Researcher: The target is a phosphopantetheine-binding protein from Eubacteriales, or possibly one domain of it.

Target sequence: MLNDDKKCEVTESCQLSTTEQELIKIWGEDQIFDSDAIQVNDNFFELGGNSIIAIKIIVRIKTYFGIALSPKILFEAPTVAELATVVDRLIGPSDNLNKDEVREEFEI

Starting minibinder: SDEETIALIRVAEVAENRGNIEKQASLLRDLKEENPKAYDYAVKIKDDLKDIDKELYDVLDKAIKIVNS

Predicted starting complex, target first:
Amino acid sequence: MLNDDKKCEVTESCQLSTTEQELIKIWGEDQIFDSDAIQVNDNFFELGGNSIIAIKIIVRIKTYFGIALSPKILFEAPTVAELATVVDRLIGPSDNLNKDEVREEFEI
Amino acid sequence: SDEETIALIRVAEVAENRGNIEKQASLLRDLKEENPKAYDYAVKIKDDLKDIDKELYDVLDKAIKIVNS
Repeated sequence: MLNDDKKCEVTESCQLSTTEQELIKIWGEDQIFDSDAIQVNDNFFELGGNSIIAIKIIVRIKTYFGIALSPKILFEAPTVAELATVVDRLIGPSDNLNKDEVREEFEI
Repeated sequence: SDEETIALIRVAEVAENRGNIEKQASLLRDLKEENPKAYDYAVKIKDDLKDIDKELYDVLDKAIKIVNS
């Protein structure tokens, strides 16, 4: 799904993946972060994230994507772009090799 | 599964009750009695936090020790 108005300002590709778009919404829920200011390469911890916020995000990821991630995922994949890659490997029809490794490391 | 979600929500509630160890322990004791499998997930979440958020790990560990005492 595309959010054309917000992504066509400046630097990188104006198109975000569906997963990236949803993660930006999740990160911005309950005034955790300003969703209009989140860029896909912004670091979760530099935006002011912490473990409590990470747990809340993980709950919402479970709600939207159906996967239960450990909060440690935000330390290994702290940007929307990186996190979306992990989520896509867990929900996508992609090859099982990388999916099993991601599942073992980051699913609780 | 529902147990994983229940555990994550309860751990978040425990974390939000900073400074109130008796409430934190009560939340985890209730979880253990109501849903032992979800309680096991909460312990796993605590263990995962050891290397990433020592402060929250210590809070959860202390509360779990009270529950088990």

Modeller: Every structure and every effect on binding discussed here is a computer prediction, not a measurement.

Researcher: What happens with Asp53 to His, in a loop of the binder?

Modeller: The model rates this mutant much less likely to bind than the starting design, which stays the parent. Asp53 rests against the target's Ser51 and hydrogen bonds to it. With His, the binder has no reliable placement on the target. A short carboxylate is a good partner for a serine hydroxyl, and a bulkier, mostly neutral ring probably cannot reproduce that geometry.

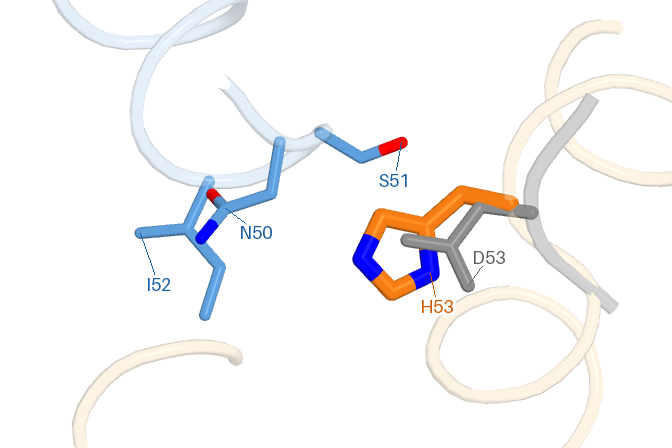
Asp53 to His is laid onto the parent's pose near target Asn50, Ser51 and Ile52, with the old side chain gray, the new one orange and target residues blue. In every panel, a dashed line is a polar contact in that particular model; some don't hold up in repeat predictions, and the text doesn't count them.

Researcher: And Leu8 to Ile, in the binder's first helix?

Modeller: That one is less likely to bind, by the model, so Leu stays. Leu8 nestles against the target's Ile58 and Ile108, whereas the Ile mutant's position on the target is uncertain. The two side chains are equally large and similarly hydrophobic, which points to shape. Ile branches right beside the backbone and may not reach into the patch as Leu does.

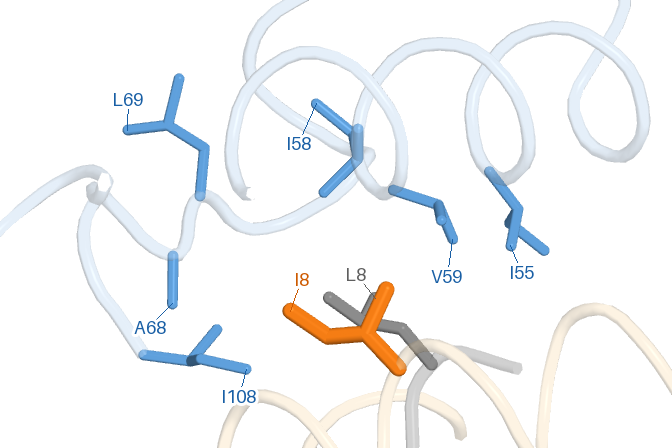
Leu8 to Ile is shown with target Ile55, Ile58, Val59, Ala68, Leu69 and Ile108.

Researcher: What about its neighbour, Ile9 to Gln?

Modeller: Binding becomes much more likely in the prediction, and this mutant is the new parent. Ile9 lies against the target's Val59, which Gln only grazes, while the binder's Ala12 gains contact with the target's Ile55. Gln generally suits helices and tolerates water better than Ile, so it may let this helix settle differently. That is an inference, as the contacts alone hardly explain so large a gain.

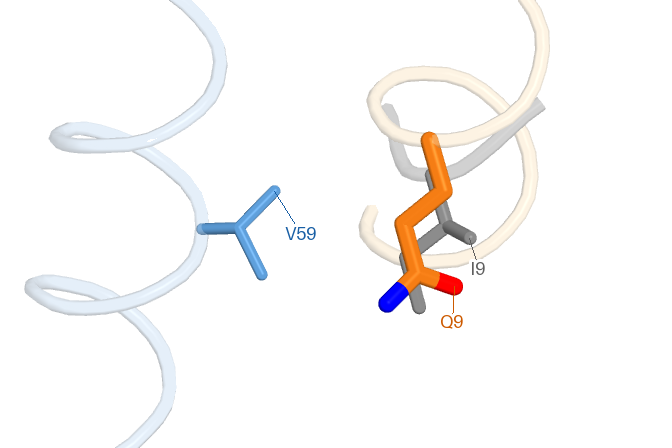
Ile9 to Gln is shown beside target Val59.

Researcher: With Gln9 in place, how does Asp53 to His fare?

Modeller: It is much less likely to bind than the parent, according to the model. Again the Asp hydrogen bonds to the target's Ser51, and again the His mutant finds no dependable pose. The same result in both backgrounds strengthens the case for keeping this short, acidic side chain.

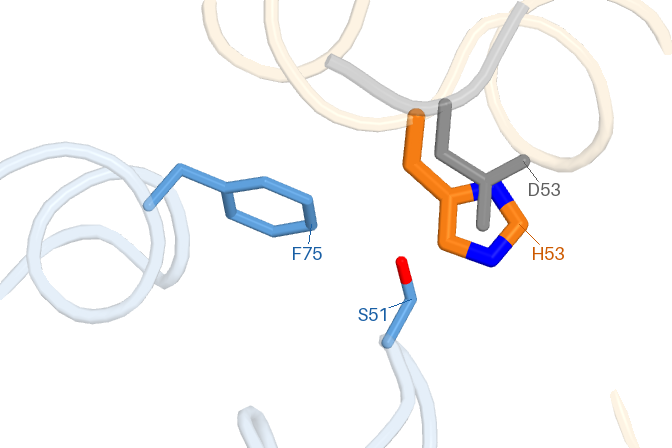
Asp53 to His is overlaid on the parent's pose, with target Ser51 and Phe75.

Researcher: What does Asp2 to Asn do, at the start of the first helix?

Modeller: It makes binding much less likely in the model, and the edit is dropped. Asp2 only brushes the target's Lys62, and Asn keeps no consistent contact with the target. The backbone hydrogen bond from the binder's Ser1 to Lys62 also disappears. Removing a negative charge near a lysine might loosen this end, but such a faint contact is a thin explanation for the size of the loss.

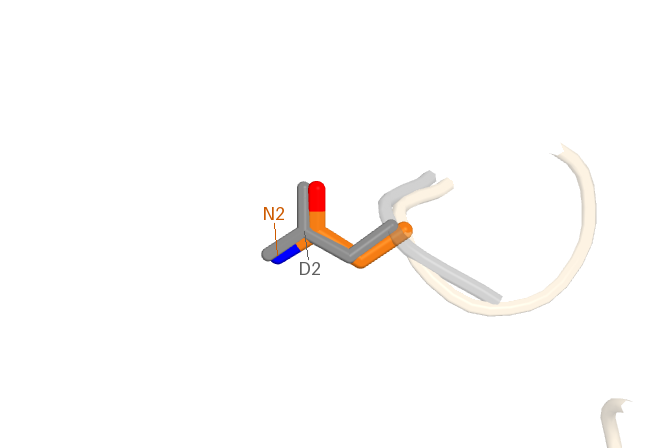
Asp2 to Asn is shown, with no target residue close enough to be drawn.

Researcher: How about Asp48 to Tyr, in the binder's third helix?

Modeller: Predicted binding is far less likely, so the parent keeps Asp. Asp48 hydrogen bonds to the target's Ser70 and sits against Lys72, a natural setting for a small, negatively charged group. The Tyr mutant cannot be placed with confidence. Tyr has a hydroxyl, but at the end of a large, uncharged ring, probably too far out to serve the same serine.

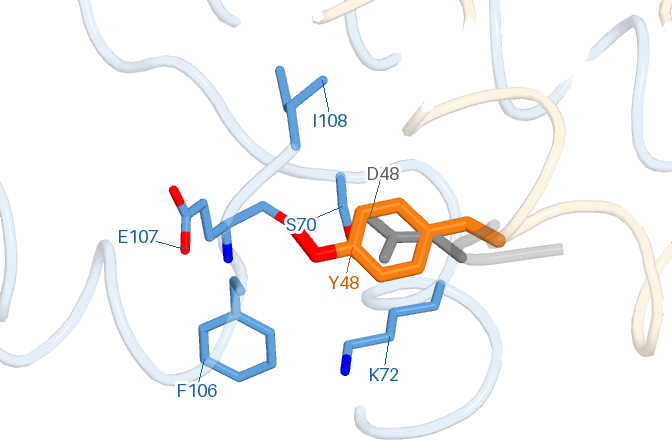
Asp48 to Tyr is shown with target Ser70, Lys72, Phe106, Glu107 and Ile108.

Researcher: And Lys44 to Leu, a turn earlier in that helix?

Modeller: By the model, this mutant is much less likely to bind, and it is set aside. Lys44 lies along Ile108, the target's final residue, while Leu makes no lasting contact. Elsewhere, the binder's Ser1, Glu16 and Asp48 lose their contacts with the target's Lys62, Ile52 and Lys72, respectively. Lysine's long carbon chain can cover a hydrophobic neighbour while its charge stays in water or near acidic groups such as the target's Glu107. Leu may lack both the reach and the charge.

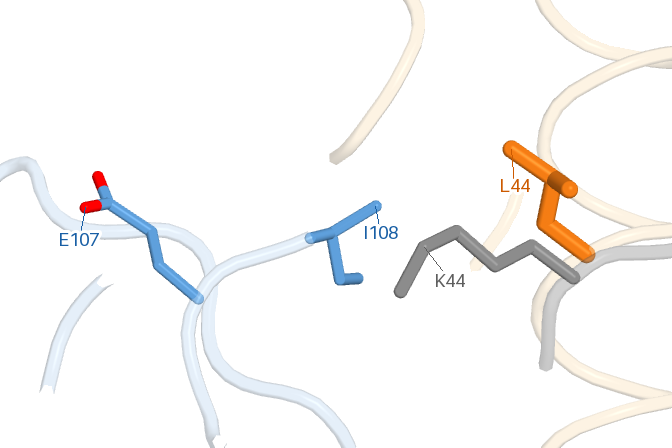
Lys44 to Leu is shown beside target Glu107 and Ile108.

Researcher: What comes of Leu56 to Phe, in the binder's fourth helix?

Modeller: The modelled chance of binding falls sharply, and Leu is retained. Leu56 just skims the target's Ser51, whereas Phe reaches the target's Ile55. However, the binder's Leu8 loses touch with Ile55 and Val59, and its Ser1 loses the hydrogen bond to Lys62. The ring seems to gain its contact by crowding the first helix away from the target.

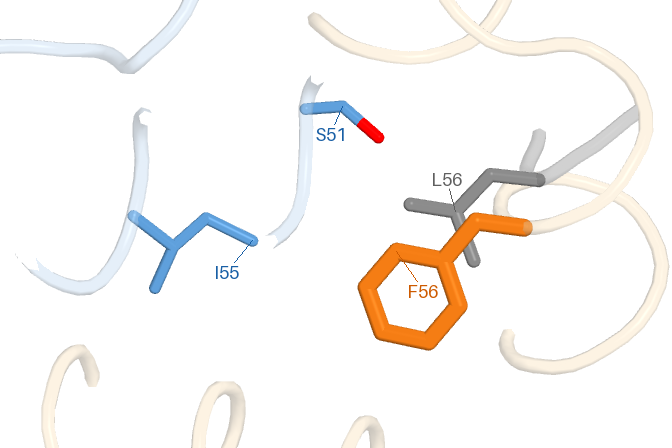
Leu56 to Phe is shown with target Ser51 and Ile55.

Researcher: What about Glu16 to Asn, back in the first helix?

Modeller: This mutant is predicted to be far less likely to bind, so the parent is unchanged. Glu16 leans on the target's Ile52 and forms a salt bridge with its Lys56. Asn, shorter and neutral, makes only glancing contact with either, and the binder's Leu8 also loses the target's Pro71. The position appears to need the length of Glu, its charge, or both.

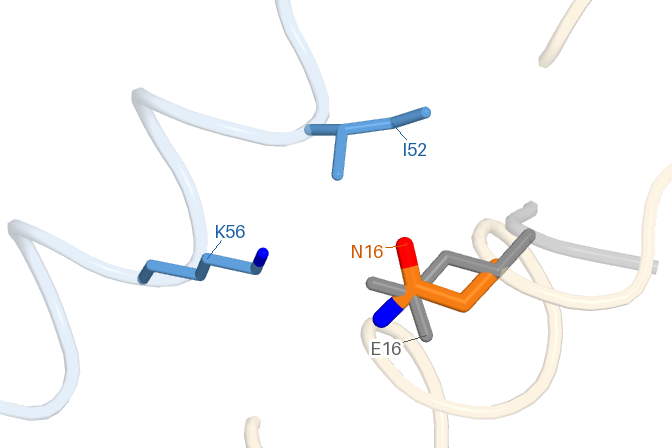
Glu16 to Asn is shown facing target Ile52 and Lys56.

Researcher: How does the binder's own Ile52 to Tyr fare, in the loop after the third helix?

Modeller: The model finds it much more likely to bind, and it becomes the parent, carrying Gln9 along. Ile at this position contacts the target's Lys72 and Phe75. Tyr keeps those contacts and extends to the target's Glu76, forming a hydrogen bond with it. The binder's Val11 also comes against the target's Ile55. Tyr plausibly suits this mixed surface because its ring can lie against Phe75 and the lysine's carbon chain while its hydroxyl meets a carboxylate.

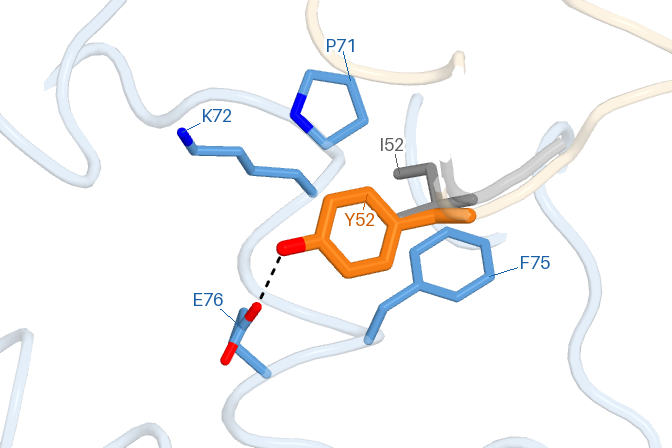
The binder's Ile52 to Tyr is shown with target Pro71, Lys72, Phe75 and Glu76.

Researcher: And Ala15 to Glu, in the first helix?

Modeller: Binding is much less likely by the model, and Ala remains. Both Ala and Glu touch the target's Ile52, but in the mutant the binder's Glu16 no longer does. A longer, charged side chain is probably a poor match for that hydrophobic neighbour, and it may push Glu16 aside.

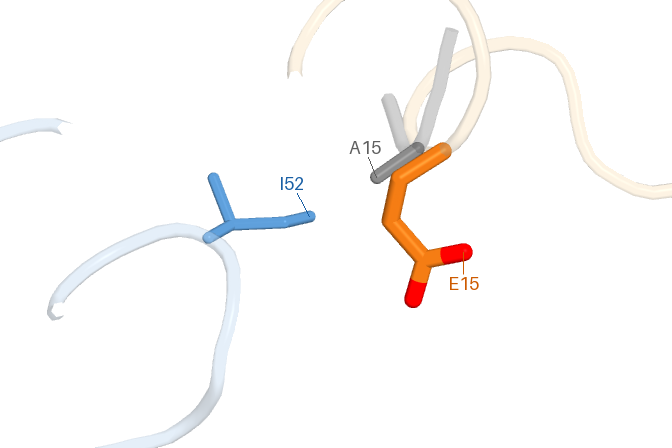
Ala15 to Glu is shown against target Ile52.

Researcher: What happens with Tyr52 to Asn in the binder?

Modeller: The prediction makes it less likely to bind, so Tyr is kept. Asn still meets the target's Phe75, but gives up Lys72 and Glu76, including the hydrogen bond. Closer contact between the binder's Asp48 and the target's Ser70 does not make up for it. Taken with the Ile result, this suggests that neither a hydrophobic nor a polar group alone matches Tyr, which offers both with greater reach.

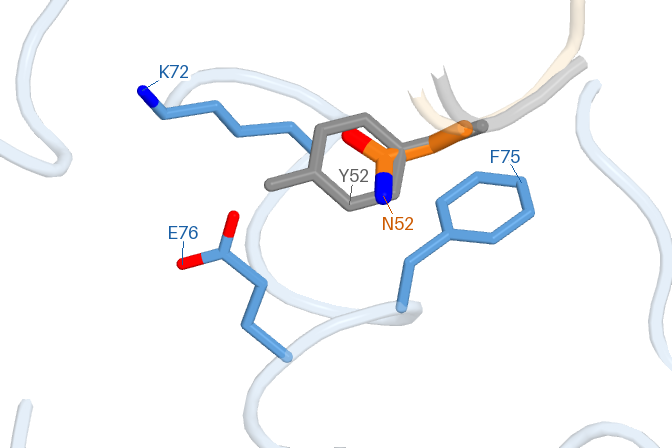
Tyr52 to Asn is shown with target Lys72, Phe75 and Glu76.

Researcher: How does Asp2 to Asn behave in the parent with Tyr52?

Modeller: Here it is about as likely to bind as the parent, by the model, and is not adopted. Asp and Asn both brush the target's Lys62. The heavy penalty seen earlier therefore depends on the background, and the charge is not essential in itself. Perhaps Tyr52 steadies the complex enough to tolerate the edit, though the contacts do not establish that.

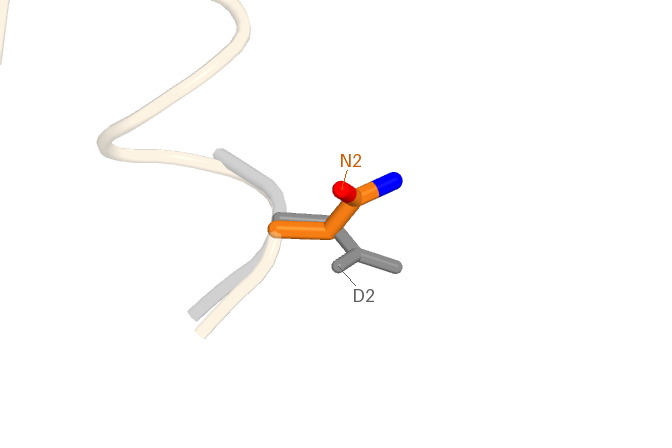
Asp2 to Asn is shown in the Tyr52 parent, with no target residue near enough to be drawn.

Researcher: What about Ala15 to Trp?

Modeller: The model makes this mutant far less likely to bind, and Ala stays. Ala15 fits against the target's Ile52, but with Trp no trustworthy pose emerges. Since both a charged side chain and a large aromatic one fare badly here, limited room is the simplest shared explanation.

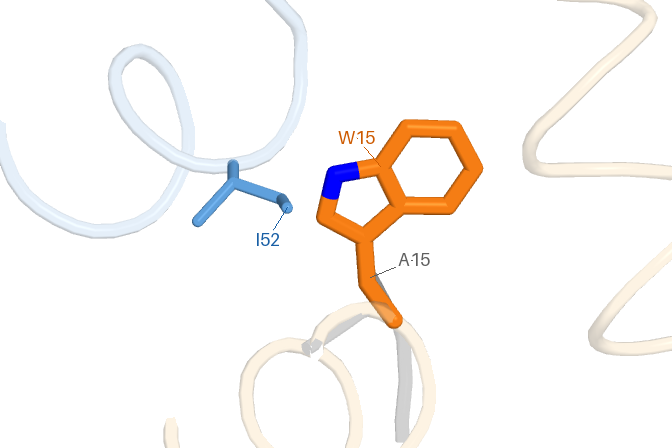
Ala15 to Trp is laid onto the parent's pose beside target Ile52.

Researcher: And Ala12 to Gly, in the same helix?

Modeller: The predicted likelihood of binding is essentially unchanged, and the parent keeps Ala. Its methyl group rests on the target's Ile55, which Gly scarcely reaches. That small contact seems dispensable, so its appearance alongside Gln9 is unlikely to be the whole reason for that earlier gain.

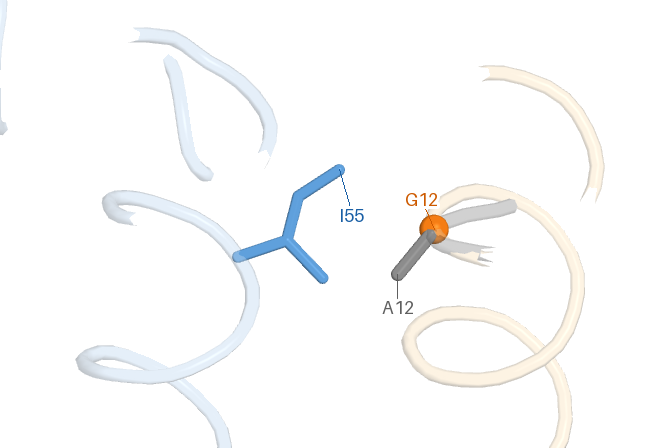
Ala12 to Gly is shown beside target Ile55.

Researcher: What does Leu56 to Ala do in the binder?

Modeller: It leaves the binder less likely to bind, in the model, and is not carried forward. Like Leu, Ala only skims the target's Ser51, so the differences lie elsewhere. The binder's Gln9 and Asp53 gain contact with the target's Val59 and Phe75, while its Val11 and Glu16 lose the target's Ile55 and Ile52. With both Phe and Ala unsettling the first helix's contacts, Leu56 may act as a spacer that holds that helix in position.

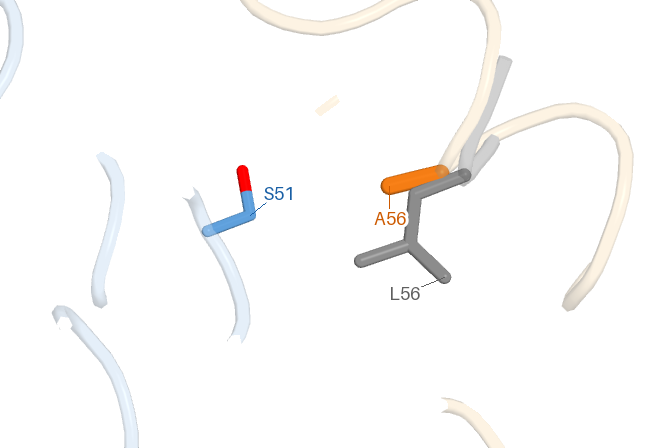
Leu56 to Ala is shown near target Ser51.

Researcher: How about Ala12 to Leu?

Modeller: By the model, it is no more or less likely to bind to any clear degree, so Ala stays. Leu keeps the contact with the target's Ile55 and adds its Ile52 and Lys56. Meanwhile, the binder's Val11 loses Ile55 and its Glu16 loses Ile52. The larger side chain appears to take over surface its neighbours already cover, for no net benefit.

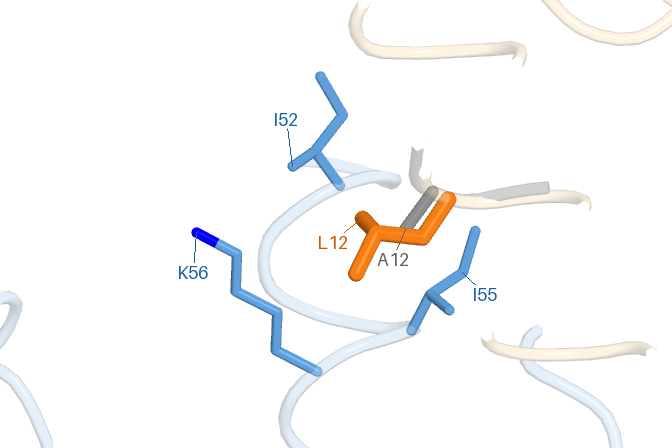
Ala12 to Leu is shown with target Ile52, Ile55 and Lys56.

Researcher: Which design is best overall?

Modeller: The one combining Ile9 to Gln with Ile52 to Tyr. It is predicted to be much more likely to bind than the starting design, and its interface is modelled with confidence.

Final sequence: SDEETIALQRVAEVAENRGNIEKQASLLRDLKEENPKAYDYAVKIKDDLKDYDKELYDVLDKAIKIVNS

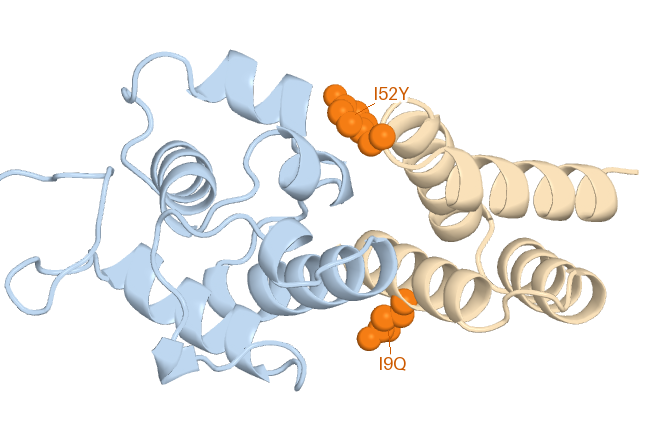
The whole final complex is shown with the target pale blue, the binder pale orange and the side chains that differ from the start as orange spheres.

Researcher: So what does this target want from a binder?

Modeller: The predictions favor a close hydrophobic fit ringed by well-placed polar groups. The binder's Leu8 lies at the centre, among the target's Ile55, Ile58, Val59, Pro71 and Ile108, and Ile is a poorer fit there. The binder's Tyr41, Lys44 and Ile45 also cover Ile108. Of these, only Lys44 is tested, and it is preferred to Leu.

Around that centre, the model favors short acids at binder positions 48 and 53 for the target's Ser70 and Ser51, and Glu at 16 for the target's Lys56. Tyr at binder position 52 spans the target's Lys72, Phe75 and Glu76. On the binder, Gln is preferred to Ile at 9, small Ala suits 15, and medium-sized Leu suits 56. Position 12 accepts Gly, Ala or Leu, while Asp2 is the safer choice because Asn is tolerated in only one background.

The predictions argue against bulky rings at binder positions 15, 48, 53 and 56, against Glu at 15, and against shrinking 16, 52 or 56 to the short side chains tried. They also give no reward here to a new contact made at the expense of its neighbours.